The target is a YCII-related domain-containing protein from Pseudomonadota.

Target sequence: MFVVLLTYTKPMDAVEAVRGIHREFLDRLYQQDILLASGPQIPKTGGVLIARGGRSKDELMDILREDPFYIQDMATYNIIEFDPVKHHAAIKDLL

Starting nanobody, numbered sequentially like the target: QVQLQESGGGLVQAGDSLRLSCTTSGSTSSIFAMGWFRQAPGEEREFGASIDWKGITDYADSVKGRFTISRDNAKNTVYLQMNSLKAEDTAVYYCAAVLVSKSRGSDFELYWGQGTQVTVSS

Structure prediction before any mutation:
Amino acid sequence: MFVVLLTYTKPMDAVEAVRGIHREFLDRLYQQDILLASGPQIPKTGGVLIARGGRSKDELMDILREDPFYIQDMATYNIIEFDPVKHHAAIKDLL
Amino acid sequence: QVQLQESGGGLVQAGDSLRLSCTTSGSTSSIFAMGWFRQAPGEEREFGASIDWKGITDYADSVKGRFTISRDNAKNTVYLQMNSLKAEDTAVYYCAAVLVSKSRGSDFELYWGQGTQVTVSS
Repeated sequence: MFVVLLTYTKPMDAVEAVRGIHREFLDRLYQQDILLASGPQIPKTGGVLIARGGRSKDELMDILREDPFYIQDMATYNIIEFDPVKHHAAIKDLL
Repeated sequence: QVQLQESGGGLVQAGDSLRLSCTTSGSTSSIFAMGWFRQAPGEEREFGASIDWKGITDYADSVKGRFTISRDNAKNTVYLQMNSLKAEDTAVYYCAAVLVSKSRGSDFELYWGQGTQVTVSS
């Protein structure tokens, strides 16, 4: 599984003004069963994506390079891969 | 450089509709997105709605389903249709434009209009 940490590199008002195209990109990743969850950090310094396993980190980064937020340098991306050796039973089929 | 001019604000009753306009002039070819923000007295400015160059829209949860952003490229104008207005929608509404210039990296410039007052009475 992956945790993807986005850190905004532009003012929040600019991020919000262009967030719609980022959300549409994420919708396509949900439709492809790549993402499990996503949302703003608290406090709103960036975002978090939770992605399923089955790809390499490099393959996931290639997919994320198509994100309008990546293309327009709205955020930096840090991909953390982990082995979910312990997990809630409700998500065992989503890993 | 771009200039933004809002219009269409005013005093209305709760439940009424109002349409705001934002006309852009100057060097508009680099506009990546436009949006509406609002600021109530004593509060921080908050996001309302946006529309990007592909026509993709986004809304704050507080206005979703009541407000609609649209664009007329022939008139260089973005509209905010505000329906079912509530007292808590009372604010100064600011038009904003995000310009992207290609230089080293992606550079954003954020331009603001002067604001238009919307007052919703009970």

Every structure and binding effect here was predicted by computation, not measured.

Let's talk about the binder mutations p.Val98Phe and p.Phe108Lys. They were predicted to hurt binding. In CDR3, Val98 had rested against target Val18, and Phe108 against target Lys10, Ala14, Val18 and Met74. The candidate could not be placed reliably, perhaps because a charged lysine suited that largely nonpolar patch poorly.

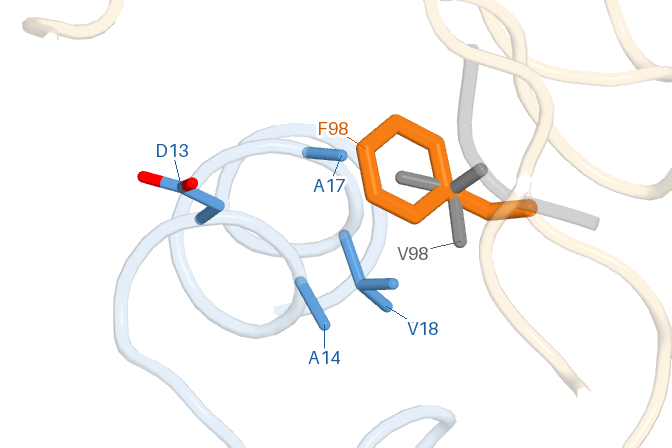
Binder p.Val98Phe near target Ala14 and Val18, with the old side chain gray, the new one orange and target residues blue. The close-ups each come from a single predicted structure, whose polar contacts are dashed; the text follows the consensus of the predictions, so the two can differ.

With p.Ile56Arg and p.Ser106Asp, predicted affinity sank far below the running best, still the starting design. Ile56 in CDR2 had lain along target Gly20, Ile21 and Glu24, while Ser106 met target Gln72. No dependable binding mode emerged, and either new charge could have been responsible.

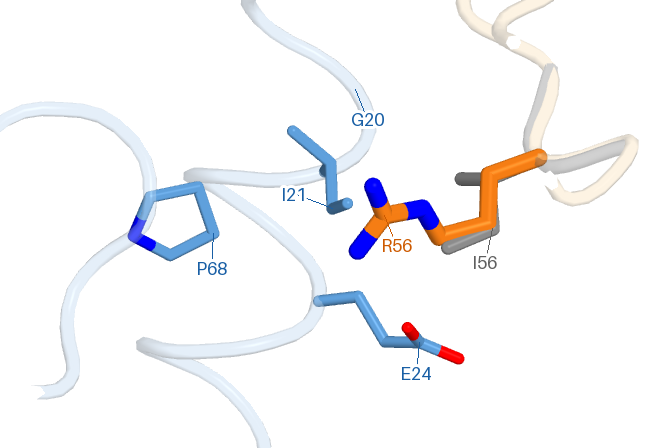
Binder p.Ile56Arg, overlaid on the earlier pose, near target Gly20, Ile21 and Glu24.

Should the binder carry p.Trp53Tyr and p.Ser101Tyr, the prediction said, its affinity would rise. Trp53 in CDR2 had made no lasting contact, whereas the smaller tyrosine ring settled against target Ile21, a plausible source of the gain. Position 101 stayed off the interface. Both mutations entered the running best.

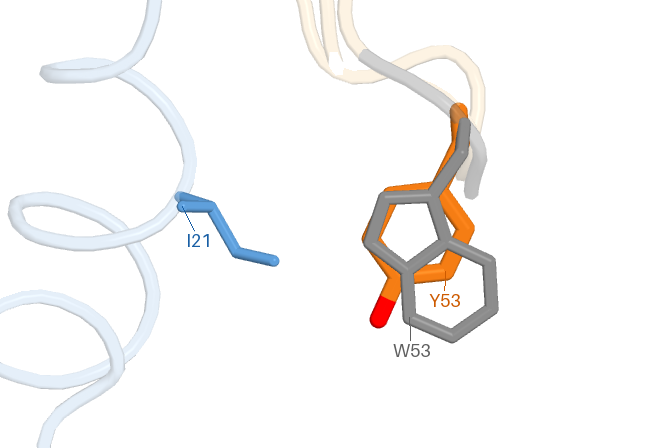
Binder p.Trp53Tyr beside target Ile21.

For this binder, p.Val98Tyr with p.Ser103Asn was about neutral for predicted binding. Tyr98 kept valine's contact with target Val18 and added Ala14 and Met74, while position 103 remained unengaged. The wider footprint brought no clear benefit, and neither mutation was kept.

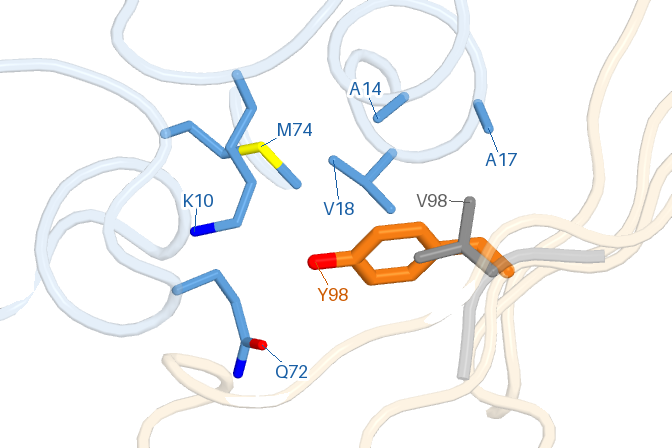
Binder p.Val98Tyr among target Ala14, Val18 and Met74.

Pairing p.Phe32Leu with p.Gly105Pro gave a predicted affinity loss. In CDR1, leucine preserved the ring's contacts with target Val18, Ile21 and Gln72, and proline, like glycine, only grazed the target. Binder Lys54 and Ile56, however, both let go of target Ile21, so the cost may have been indirect.

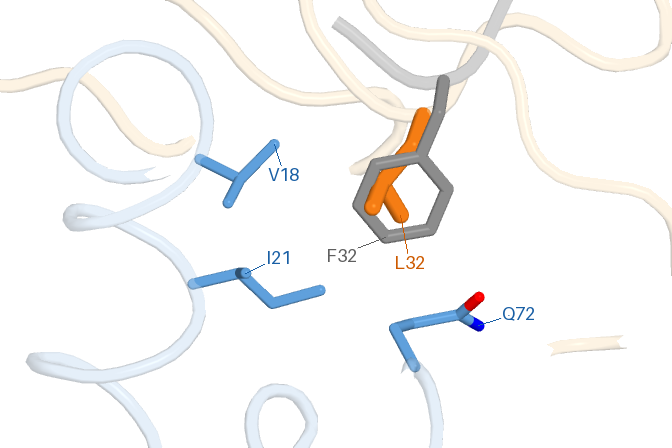
Binder p.Phe32Leu near target Val18, Ile21 and Gln72.

Due to p.Ser50Asn, p.Asp58Gln, p.Ser106Phe and p.Leu110Gly, the modelled interaction was badly undermined. In CDR2, Ser50 had hydrogen-bonded to the backbone of target Ala17, and Asp58 had formed salt bridges with target Arg19 and Arg23, which neutral glutamine cannot do. The other two positions had been marginal. The candidate's placement was uncertain, leaving the lost charge only a suspect.

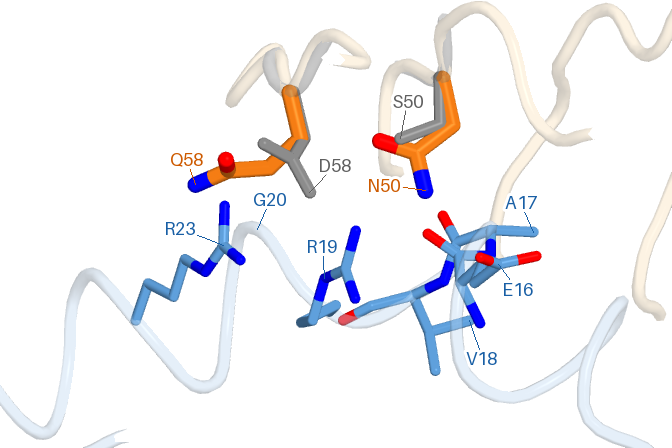
Binder p.Asp58Gln and p.Ser50Asn, overlaid on the earlier pose, near target Ala17, Arg19 and Arg23.

Next, consider p.Ala33Leu and p.Phe108Val. They hurt predicted binding severely. The pair added bulk in CDR1, where Ala33 had skimmed target Ala17 and Val18, and removed it where Phe108 had covered target Lys10, Pro11 and Ala14. No trustworthy complex was available to show what had failed.

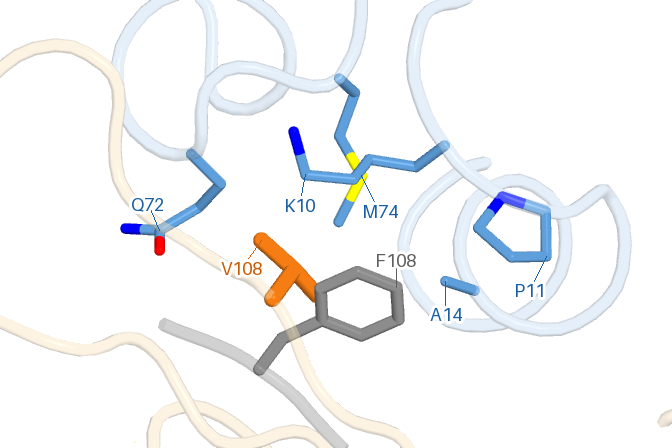
Binder p.Phe108Val near target Lys10, Pro11 and Ala14.

The candidate with p.Asp58Thr, p.Val98Trp, p.Val100Leu and p.Gly105Arg fell far below the running best in predicted affinity. It gave up the charge facing target Arg19 and Arg23 and enlarged three CDR3 residues near target Val18, Gln72 and Asp73. Lost salt bridges or crowding could explain why it found no convincing fit.

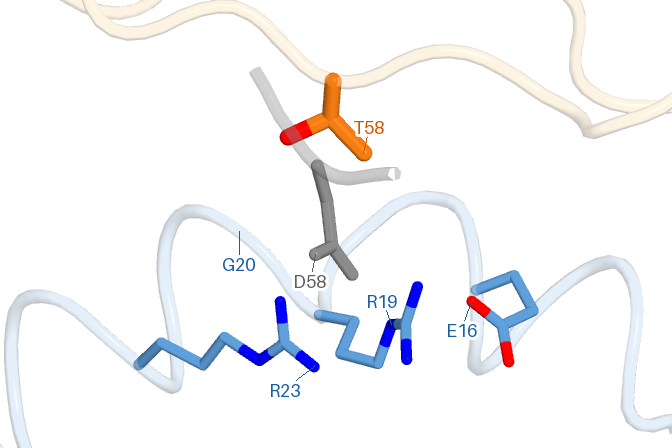
Binder p.Asp58Thr near target Arg19 and Arg23.

If the binder took on p.Lys54Arg, p.Val100Thr and p.Phe108Val, its affinity was expected to rise. Arg54 in CDR2 kept lysine's contact with target Ile21 and added a salt bridge to Glu24, despite the nearby positive charge of target Arg28. Thr100 eased away from target Gln72, and Val108 retained all of phenylalanine's partners. Binder Tyr101 and Arg104 also engaged the stretch from target Tyr70 to Gln72, although Ser50 lost its hydrogen bond. The salt bridge may have helped, and all three mutations were carried forward.

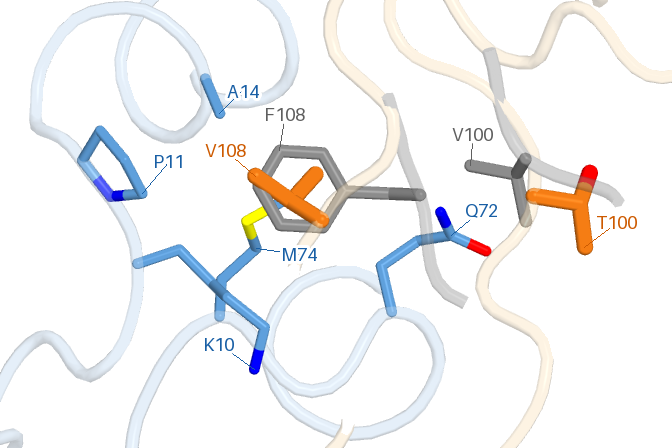
Binder p.Phe108Val and p.Val100Thr near target Lys10, Pro11, Ala14 and Gln72.

For this binder, p.Asp58Tyr, p.Thr100Asn, p.Tyr101Lys and p.Arg104Tyr greatly hindered predicted binding. Tyr58 still lay against target Arg19 and Arg23 but could not pair with their charges. Tyr104 lost arginine's hold on target Tyr70 and Asp73, and position 100 remained peripheral. Lys101 gained a salt bridge to target Asp73, which apparently could not compensate.

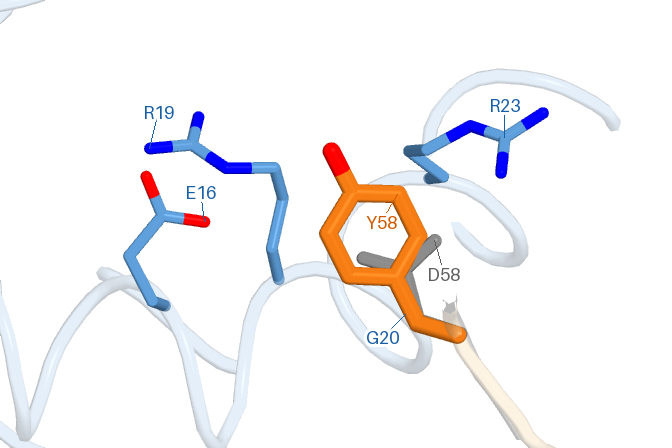
Binder p.Asp58Tyr beside target Arg19 and Arg23.

Combining p.Phe32Leu, p.Met34Val, p.Asp52Ala and p.Gly105Pro produced a predicted affinity gain. Leu32 again matched phenylalanine's contacts, position 34 stayed clear of the target, and Pro105 gave up a backbone hydrogen bond to target Asp73. Ala52 withdrew a charge from beside the nonpolar target Ile21, which may have been favorable, and binder Ser50 recovered its hydrogen bond. All four joined the running best, including the pair that had lost earlier in a different setting.

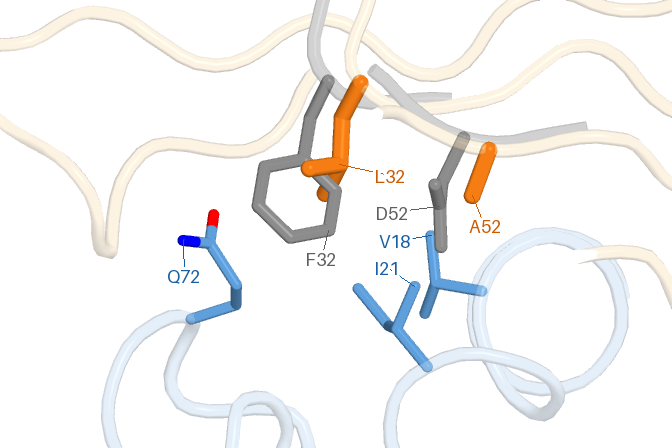
Binder p.Phe32Leu and p.Asp52Ala near target Val18, Ile21 and Gln72.

Due to p.Ala33Leu and p.Gly55Asp, the modelled interaction was reinforced. Alanine had touched target Val18, and the longer leucine covered Ala17 too, while position 55 made no steady contact. Binder Phe47 also reached target Ala17 as Ser50 released it, and Tyr59 gained a backbone hydrogen bond to target Arg19. Both mutations were kept. Leu33 had failed alongside Val108 before, so its fit probably depended on the intervening changes.

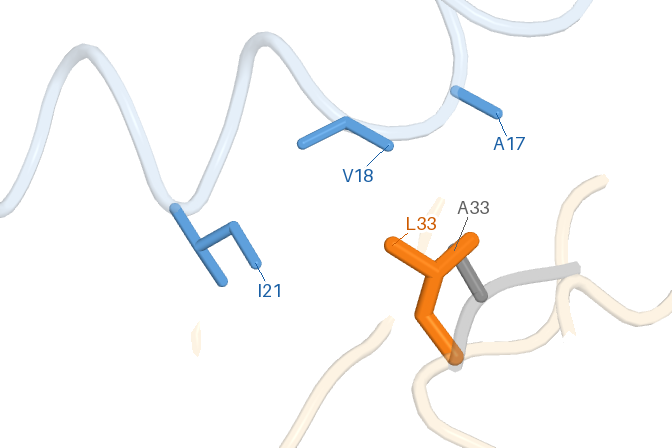
Binder p.Ala33Leu beside target Ala17 and Val18.

Now take p.Tyr53Thr and p.Leu110Gln. They were predicted to hurt binding badly. The short threonine lost tyrosine's contact with target Ile21, and glutamine in CDR3 merely brushed target Ala14 where leucine had leaned on Asp13. Either loss could have mattered.

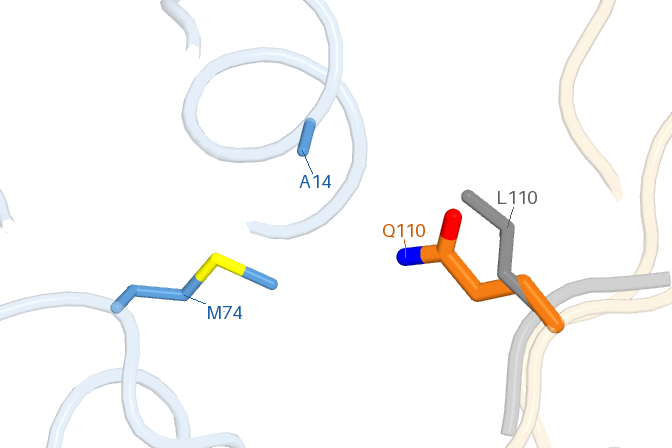
Binder p.Leu110Gln near target Ala14 and Met74, with the old binder overlaid on the new pose.

The p.Tyr53Lys and p.Ile56Phe candidate's predicted affinity dropped far below the running best. Phe56 kept isoleucine's contacts with target Ile21 and Glu24 and added Gly20, but Lys53 abandoned target Ile21. This second loss without Tyr53 suggested that its ring mattered, though neither candidate isolated it.

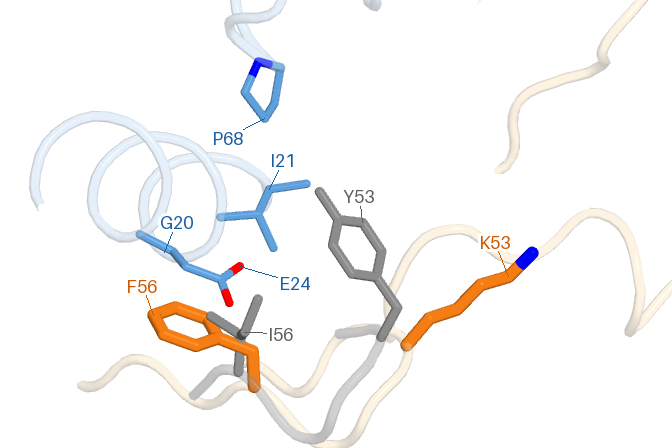
Binder p.Ile56Phe and p.Tyr53Lys near target Gly20, Ile21 and Glu24.

Were the binder to carry p.Ser50Val, p.Asp58Trp, p.Thr100Asp and p.Val108Phe, its computed affinity would fall steeply. Ser50 had hardly been involved, but Asp58 had held both its salt bridges, Thr100 now had a hydrogen bond to target Gln72, and Val108 had sat against target Gln72 and Met74. Replacing them left no credible arrangement, so the damage could not be apportioned.

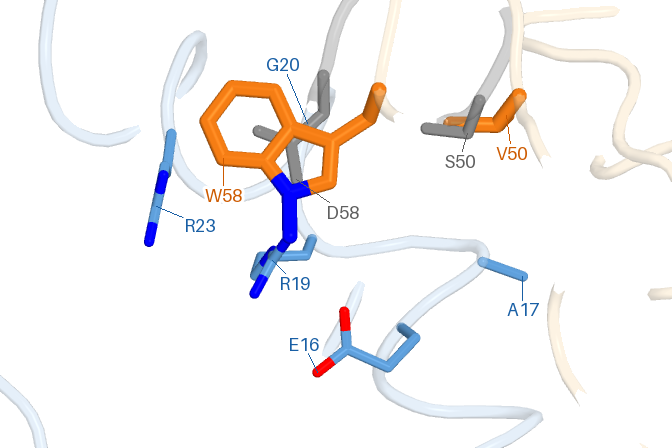
Binder p.Asp58Trp and p.Ser50Val near target Ala17, Arg19 and Arg23.

For this binder, p.Leu33Ile, p.Arg54Lys and p.Thr100Trp strongly hindered predicted binding. They altered the branching against target Ala17 and Val18, shortened the partner of target Glu24, and put a large ring where threonine had bonded to target Gln72. Crowding was plausible, but the modelled complex was too uncertain to confirm it.

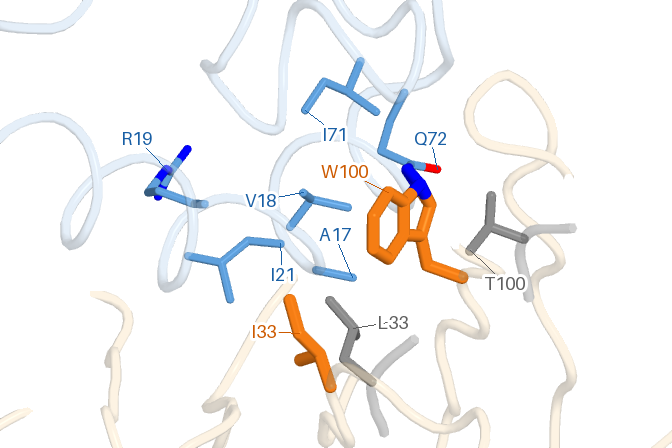
Binder p.Leu33Ile and p.Thr100Trp near target Ala17, Val18 and Gln72.

Introducing p.Pro105Thr and p.Leu110Gly led to a predicted affinity loss. Proline's contact with target Ile71 and leucine's with target Asp13 both vanished, and the binder shifted. Its Ser50 regained target Ala17, but Val108 and Trp112 lost their partners, suggesting that the replaced residues had helped seat CDR3.

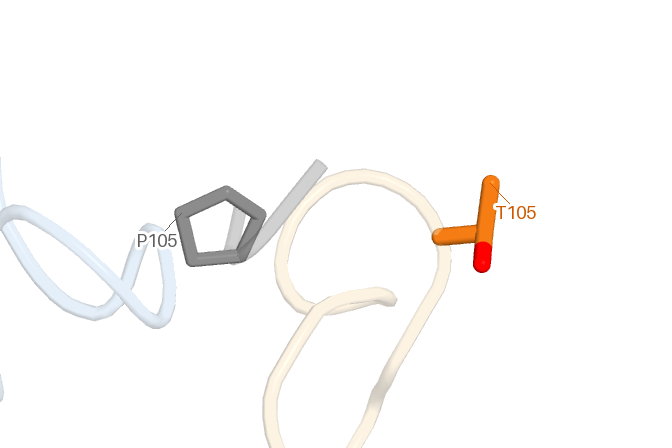
Binder p.Pro105Thr, with the old binder overlaid on the new pose and no target residue near enough to draw.

The best design overall was therefore the candidate that added p.Ala33Leu and p.Gly55Asp. It had a confidently modelled interface and was predicted to bind far better than the start.

Final sequence: QVQLQESGGGLVQAGDSLRLSCTTSGSTSSILLVGWFRQAPGEEREFGASIAYRDITDYADSVKGRFTISRDNAKNTVYLQMNSLKAEDTAVYYCAAVLTYKSRPSDVELYWGQGTQVTVSS

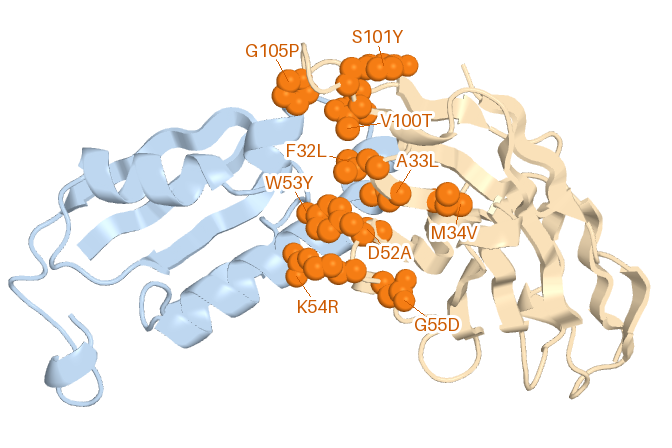
The final complex, with the target pale blue, the binder pale orange and side chains that differ from the start as orange spheres.

The predictions favored a nonpolar core against the target's helical Ala17, Val18 and Ile21, supplied by binder Leu32, Leu33, Tyr53 and Ile56 with framework Phe37 and Phe47. Around it they favored matched charges: binder Asp58 for target Arg19 and Arg23, Arg54 for target Glu24, and framework Arg45, never varied, for target Asp13. In CDR3, compact Thr100, Pro105 and Val108 suited target Ile71, Gln72 and Met74, while Leu110 and framework Trp112 flanked target Asp13.

The predictions argued against removing the charge at binder position 58, replacing Tyr53, Ile56 or Leu110, or enlarging position 100. Because mutations always came in groups, each preference remained an inference, and some held only once other positions had changed.